How do you grip a patch of protein where acids, bases and greasy side chains sit side by side? That is the problem posed by our target, an Lrp/AsnC family transcriptional regulator from a Candidatus Bathyarchaeota archaeon, and we approach it with a nanobody.

Here is the target: MKFISSQCYLNIGLEAIILVRVSSSFQGNIEKVLKISGVKKVYELTGDIDLLIEVEASSETDLRRIVDEILNIKGVESTDTRVILSRMVK

And here is the starting binder: EVQLAESGGGLVEPGGSLRLSCAASGRGVRILSMGWGRQAPGKQRELVATIWGDGSIDYVDSVKGRFTISRDNAKNTVYLQMNSLKPEDTAVYYCNAPFRDSSGVYGLSWGQGTQVTVSS

Structure prediction before any mutation:
């Protein structure tokens, strides 16, 4: 059995959500999140997770860049990244 | 909801200047920040300049000292003065503004773009 080479990634991107907790010093830095290349939408949430961020990344390396840029924003305390395996819409 | 209309693009020789304008319109528009991005052929769109609600300004390094962003809050209009243009500045330039949809989801609105071509 042969494995398909990673070179067969034909610019098919990764879709992910990033769950983010922020401190009070975040102070509406949602605009800065929106300016990160690859960020598509930001949701403010109730409960113990403050933001859900939808992203598209061209590669795993690109996804790591997006996460790192989010973590560098003042007031971001933690992230939890979940790659989307499938989506069902009506 | 937010409509963005760019103008001012064109063909210019290296070393020349252009001034782009972008007017924001739509119901309930409040301008906290506005900015410009560009997309060169075969490349991803990159942010070029942002003027934030507190008046602070960010530029991508490749345009610092050559491009100046400004805005007129009374007109909800942002400008990009582009001086000392180089062939590598050739791109479609898009303005952007943040917006929150009726479902409470935040996004960036982008305009239709204006072509800037720098060639001899």
């Amino acid at each position: 059995m042969k494995f398909i080479s990673s070179q067969c990634y034909l610019n098919i991107g990764l879709e992910a959500i990033i769950l983010v907790r922020v401190s009070s010093s975040f102070q509406g830095n949602i605009e800065k999140v929106l300016k990160i290349s690859g960020v598509k939408k930001v949701y403010e949430l109730t409960g113990d997770i403050d933001l859900l961020i939808e992203v598209e990344a061209s590669s795993e390396t690109d996804l790591r860049r997006i996460v790192d840029e989010i973590l560098n924003i003042k007031g971001v305390e933690s992230t939890d990244t979940r790659v989307i395996l499938s989506r069902m819409v009506k | 909801e937010v409509q963005l209309a760019e103008s001012g693009g064109g063909l210019v020789e290296p070393g020349g200047s252009l001034r782009l304008s972008c007017a924001a319109s739509g119901r309930g528009v409040r301008i906290l920040s506005m900015g410009w991005g560009r997309q060169a052929p075969g490349k991803q769109r990159e942010l070029v300049a942002t003027i934030w609600g507190d008046g602070s300004i960010d530029y991508v390094d490749s345009v610092k000292g050559r491009f100046t962003i400004s805005r007129d809050n009374a007109k909800n209009t942002v400008y990009l003065q582009m001086n000392s243009l180089k062939p590598e500045d050739t791109a479609v330039y898009y303005c952007n503004a943040p917006f929150r949809d009726s479902s409470g989801v935040y996004g960036l609105s982008w305009g239709q773009g204006t072509q800037v071509t720098v060639s001899s």

Numbering runs sequentially along each chain, without an antibody scheme. The target offers a helix carrying I30, E31, L34 and K35, and a strand running from K40 to E44. All the structures are computed, and every claim about binding is inferred from them, with nothing measured. We compare each variant with the working design, the best one so far.

We begin with V105I, in CDR3, where the valine rests against the target's K41 and Y43. Predicted affinity falls sharply. The model cannot place the binder with confidence, which suggests little tolerance here for even one extra carbon.

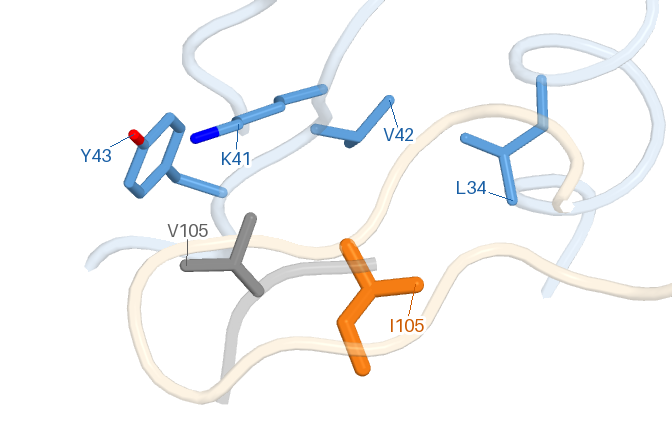
V105I laid onto the earlier design's pose near the target's L34, K41, V42 and Y43, with the old side chain gray, the new one orange and target residues blue, as in every close-up. Dashes in these pictures mark polar contacts in a single prediction; only those that persist from model to model count as bonds in the text.

Two residues along is G107E, replacing a glycine that only grazes the target's L34 and K40. Predicted affinity increases, and this becomes the working design. The glutamate lies against the target's K41, probably adding contact and a compatible charge, although no salt bridge appears.

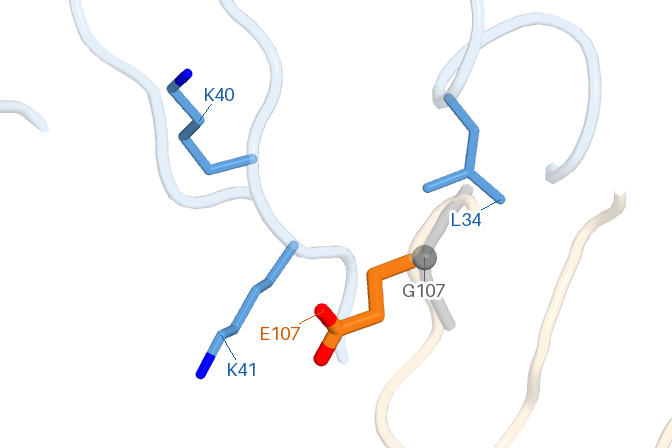
G107E with the target's L34, K40 and K41.

Now take P98M, at a CDR3 proline that leans on the target's E31. This variant is expected to be a much weaker binder, and it has no reliable pose. A long, flexible methionine may hold the loop less firmly than a compact residue does.

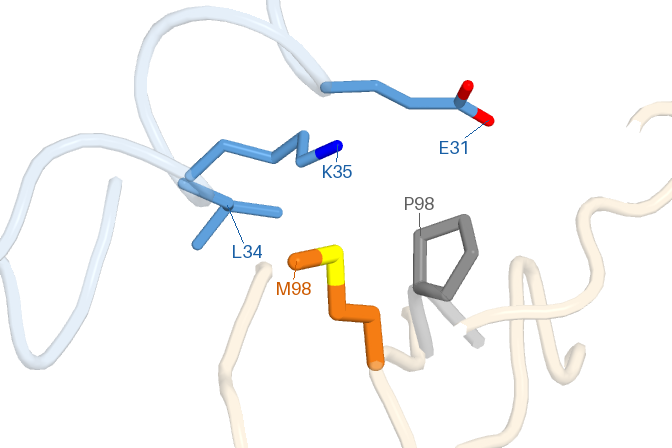
P98M with the target's E31, L34 and K35.

Y106V changes a busy residue. The tyrosine touches the target's I30, L34, V42 and E44, hydrogen bonds to E44, and pairs backbone to backbone with V42. Predicted affinity decreases, and the pose becomes uncertain. Valine could still offer the backbone bond, so the loss probably lies in the ring and its hydroxyl.

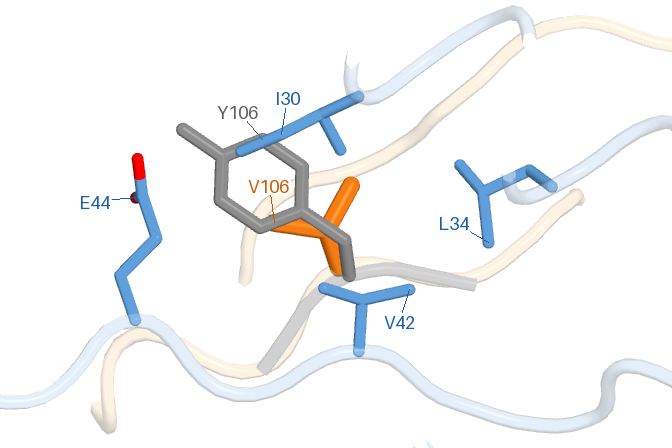
Y106V with the target's I30, L34, V42 and E44.

What about L108Y? This CDR3 leucine sits against the target's L34 and K35. By the model, the variant is far less likely to bind. No dependable pose emerges, and I suspect a large ring with a polar tip fits this spot poorly.

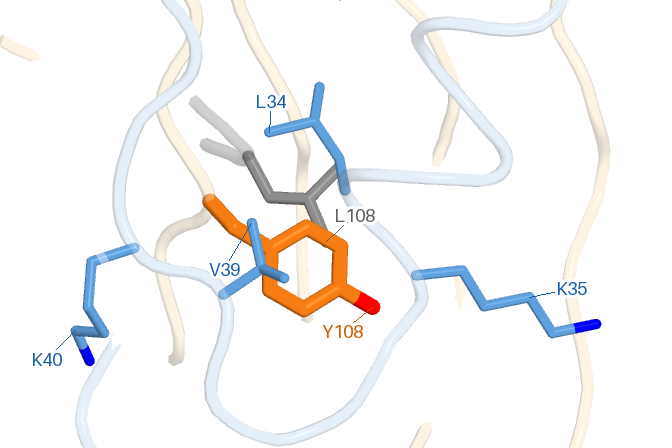
L108Y with the target's L34, K35, V39 and K40.

With V105Y we return to the valine on the target's K41 and Y43. Predicted affinity falls, and the binder's placement is unresolved. As with isoleucine, added bulk may be the trouble, though the penalty does not track size, since tyrosine costs less.

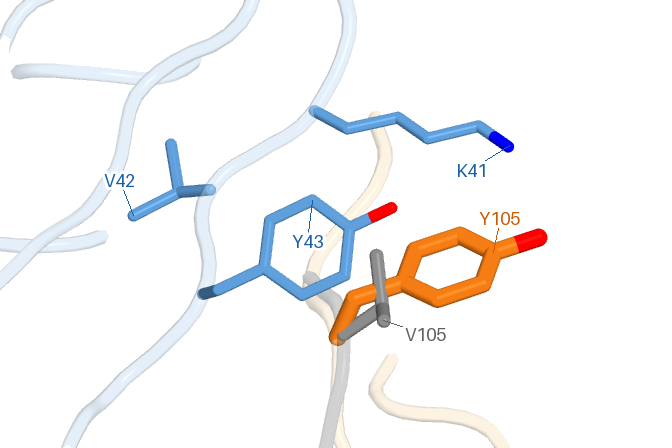
V105Y with the target's K41, V42 and Y43.

Next comes R100K+L108H, both in CDR3. The arginine has no lasting contact with the target, while the leucine meets its L34 and K35. Predicted affinity decreases steeply, with no trustworthy pose. Losing the leucine's nonpolar contact is a plausible cause, but we cannot separate the two changes.

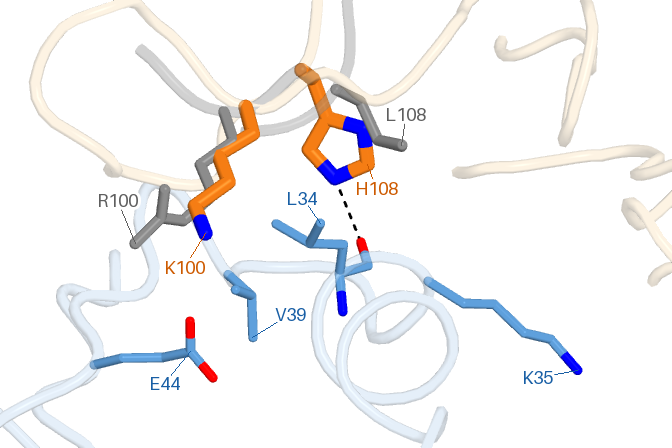
R100K+L108H with the target's L34, K35, V39 and E44.

Over in CDR2, W52L replaces a tryptophan lying across the target's E31 and K32. We expect a weaker binder, and the model settles on no pose. Leucine presumably gives up the ring's broad surface while offering these charged neighbours nothing polar in exchange.

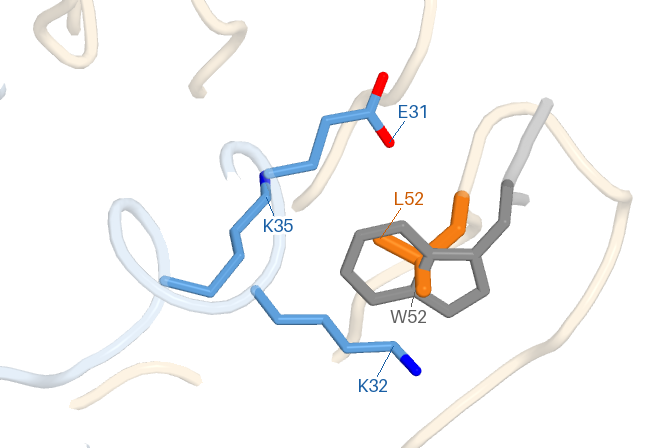
W52L with the target's E31, K32 and K35.

N96M changes a CDR3 asparagine that hydrogen bonds to the target's K35. Predicted affinity falls a long way, and the complex is no longer well defined. Methionine is a poor partner for lysine's charged tip, and its length may also crowd the base of the loop.

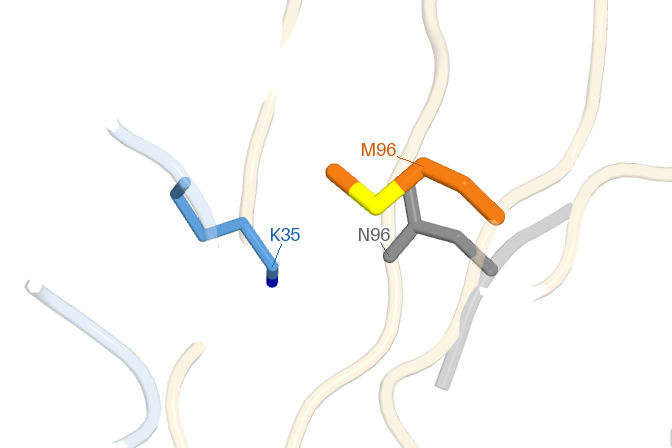
N96M with the target's K35.

Consider V105F+L108S, which alters both the valine on the target's K41 and Y43 and the leucine on its L34 and K35. The variant is less likely to bind, by the model, and lacks a convincing pose. Either extra bulk at 105 or lost nonpolar surface at 108 could be responsible.

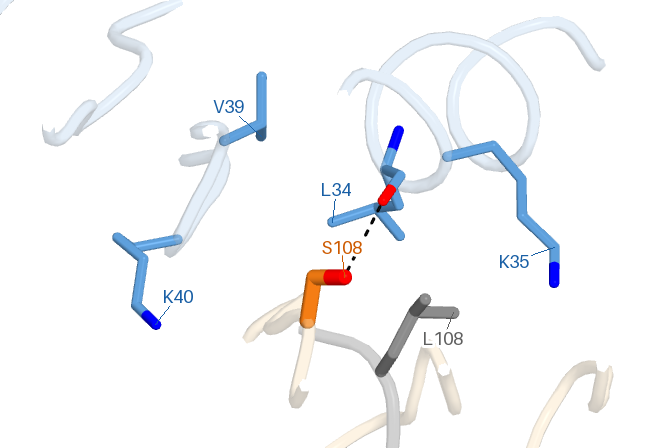
L108S with the target's L34, K35, V39 and K40.

G53S+P98I combines a change at a CDR2 glycine, which has no persistent target contact, with one at the proline on the target's E31. Predicted affinity rises, so we carry both forward. The serine hydrogen bonds to E31, with the backbone also taking part, and the isoleucine spans the target's E31, L34 and K35. Meanwhile the binder's Y106 loses contact with L34, and its L108 with K35. A branched side chain may fit where methionine did not, but the credit belongs to the pair.

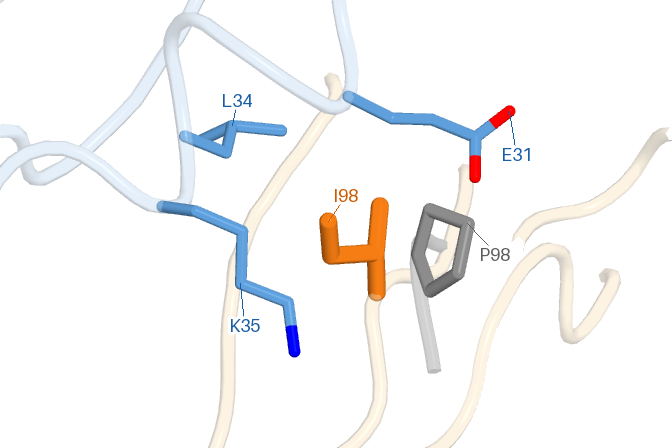
P98I with the target's E31, L34 and K35.

In CDR1, L32Y replaces a leucine that just brushes the target's E31. The result is expected to be a far weaker binder. The tyrosine reaches the target's L34, but the binder loses hydrogen bonds from S33 to E31 and from N96 to K35, along with W52's contact with the target's K32. The ring seems to gain its contact by unsettling its neighbours.

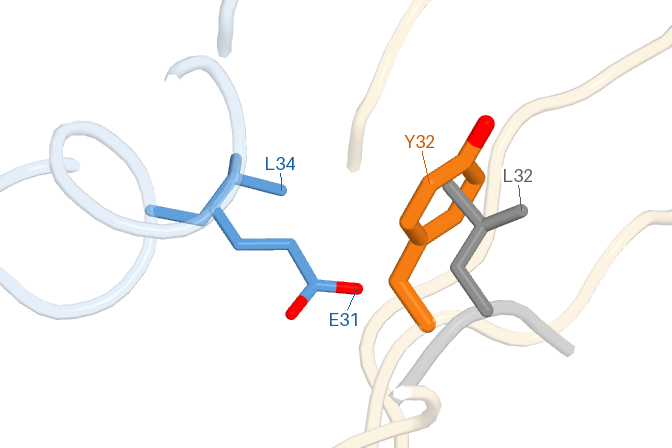
L32Y with the target's E31 and L34.

Now W52D, where the tryptophan currently covers the target's E31, K32 and K35. Predicted affinity increases, giving us a new working design. The aspartate forms a salt bridge with K35, which apparently outweighs sitting against the like charge of E31. The binder's L32 now nestles against E31 and its T50 against K35, while the hydrogen bonds from its S33 and N96 disappear.

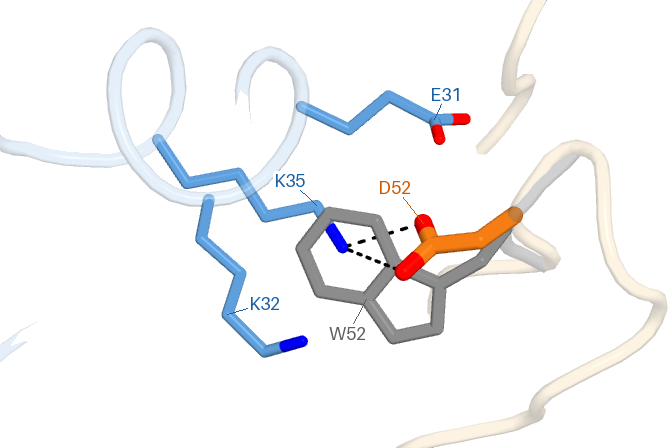
W52D with the target's E31, K32 and K35.

S33K+Y106K alters a CDR1 serine that now only skims the target's E31, together with the tyrosine holding its I30, V42 and E44. Predicted affinity decreases greatly, and no credible pose remains. Lysines might seem natural partners for those glutamates, but losing the ring probably hurts, as it did with valine. The change at 33 may contribute too.

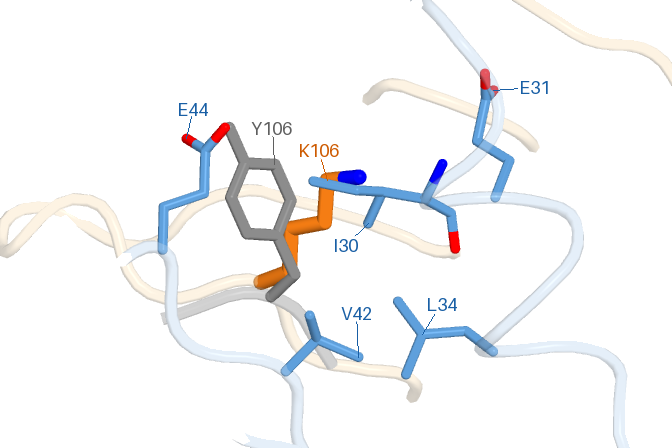
Y106K laid onto the earlier design's pose, with the target's I30, E31, L34, V42 and E44.

With D52S we change the aspartate that lies beside the target's E31 and bridges to its K35. Predicted affinity falls. Serine still hydrogen bonds to K35, but the binder's T50 loses both its hydrogen bond and its packing with that lysine. So I infer that the charge matters, beyond simply being small and polar.

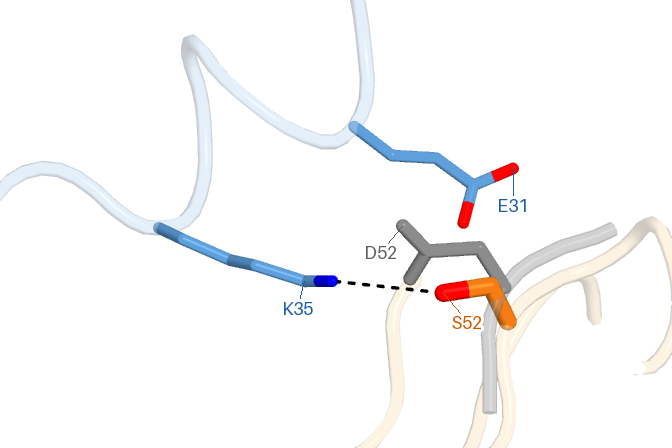
D52S with the target's E31 and K35.

Back in CDR3 is D101N+L108I. The aspartate makes no stable target contact, and the leucine by now only grazes the target's L34 and K40. This is expected to be a stronger binder, and both changes join the working design. The isoleucine settles against L34, while the asparagine still has no regular partner. Better nonpolar fit is the visible explanation, though removing a charge could also help.

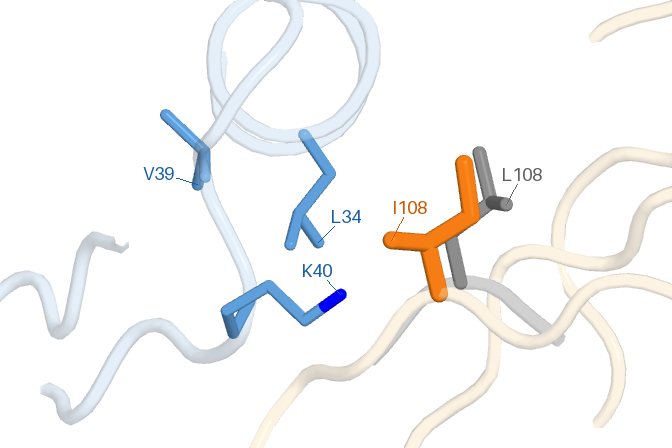
L108I with the target's L34, V39 and K40.

E107G changes the glutamate resting on the target's K41 back to glycine. Predicted affinity decreases. Glycine makes only glancing contact with the target's L34, K40 and K41, and the binder's L32 slips off the target's E31. The glutamate therefore appears to remain useful in its altered surroundings.

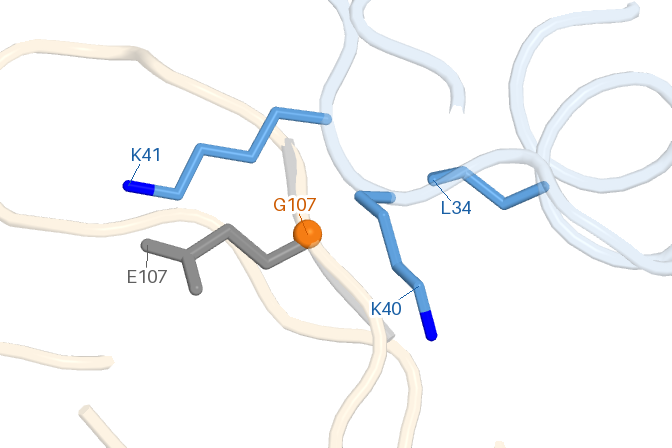
E107G with the target's L34, K40 and K41.

That leaves W52D+G53S+P98I+D101N+G107E+L108I as the best design overall. It is expected to be a much stronger binder than the start, and its interface is modelled with confidence.

Here is its sequence: EVQLAESGGGLVEPGGSLRLSCAASGRGVRILSMGWGRQAPGKQRELVATIDSDGSIDYVDSVKGRFTISRDNAKNTVYLQMNSLKPEDTAVYYCNAIFRNSSGVYEISWGQGTQVTVSS

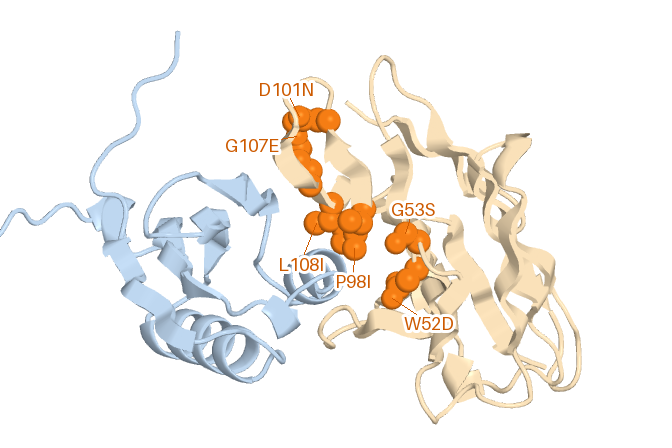
The whole final complex, with the target pale blue, the binder pale orange and the side chains that differ from the start as orange spheres.

So what does this target want? Along its helix, the predictions favor specific polar partners with aliphatic packing beside them. The target's K35 takes an acid at binder position 52, supported by the binder's T50 and framework L47. Its E31 takes hydrogen bonds from a serine at 53 and contact from a leucine at 32. Isoleucines at 98 and 108 cover its L34, although these and the serine were only tested in paired changes.

Along the strand, the predictions favor a small valine at binder position 105 against the target's K41 and Y43, and a glutamate at 107 against K41. Between them belongs a tyrosine at 106, touching the target's I30 and hydrogen bonding to its E44 and the backbone of V42.

They argue against enlarging binder position 105, giving up the tyrosine at 106, putting methionine at 96 or 98, or introducing tyrosine at 32. Rings and polar side chains at 108 also look unpromising, as does trading the acid at 52 for a neutral serine.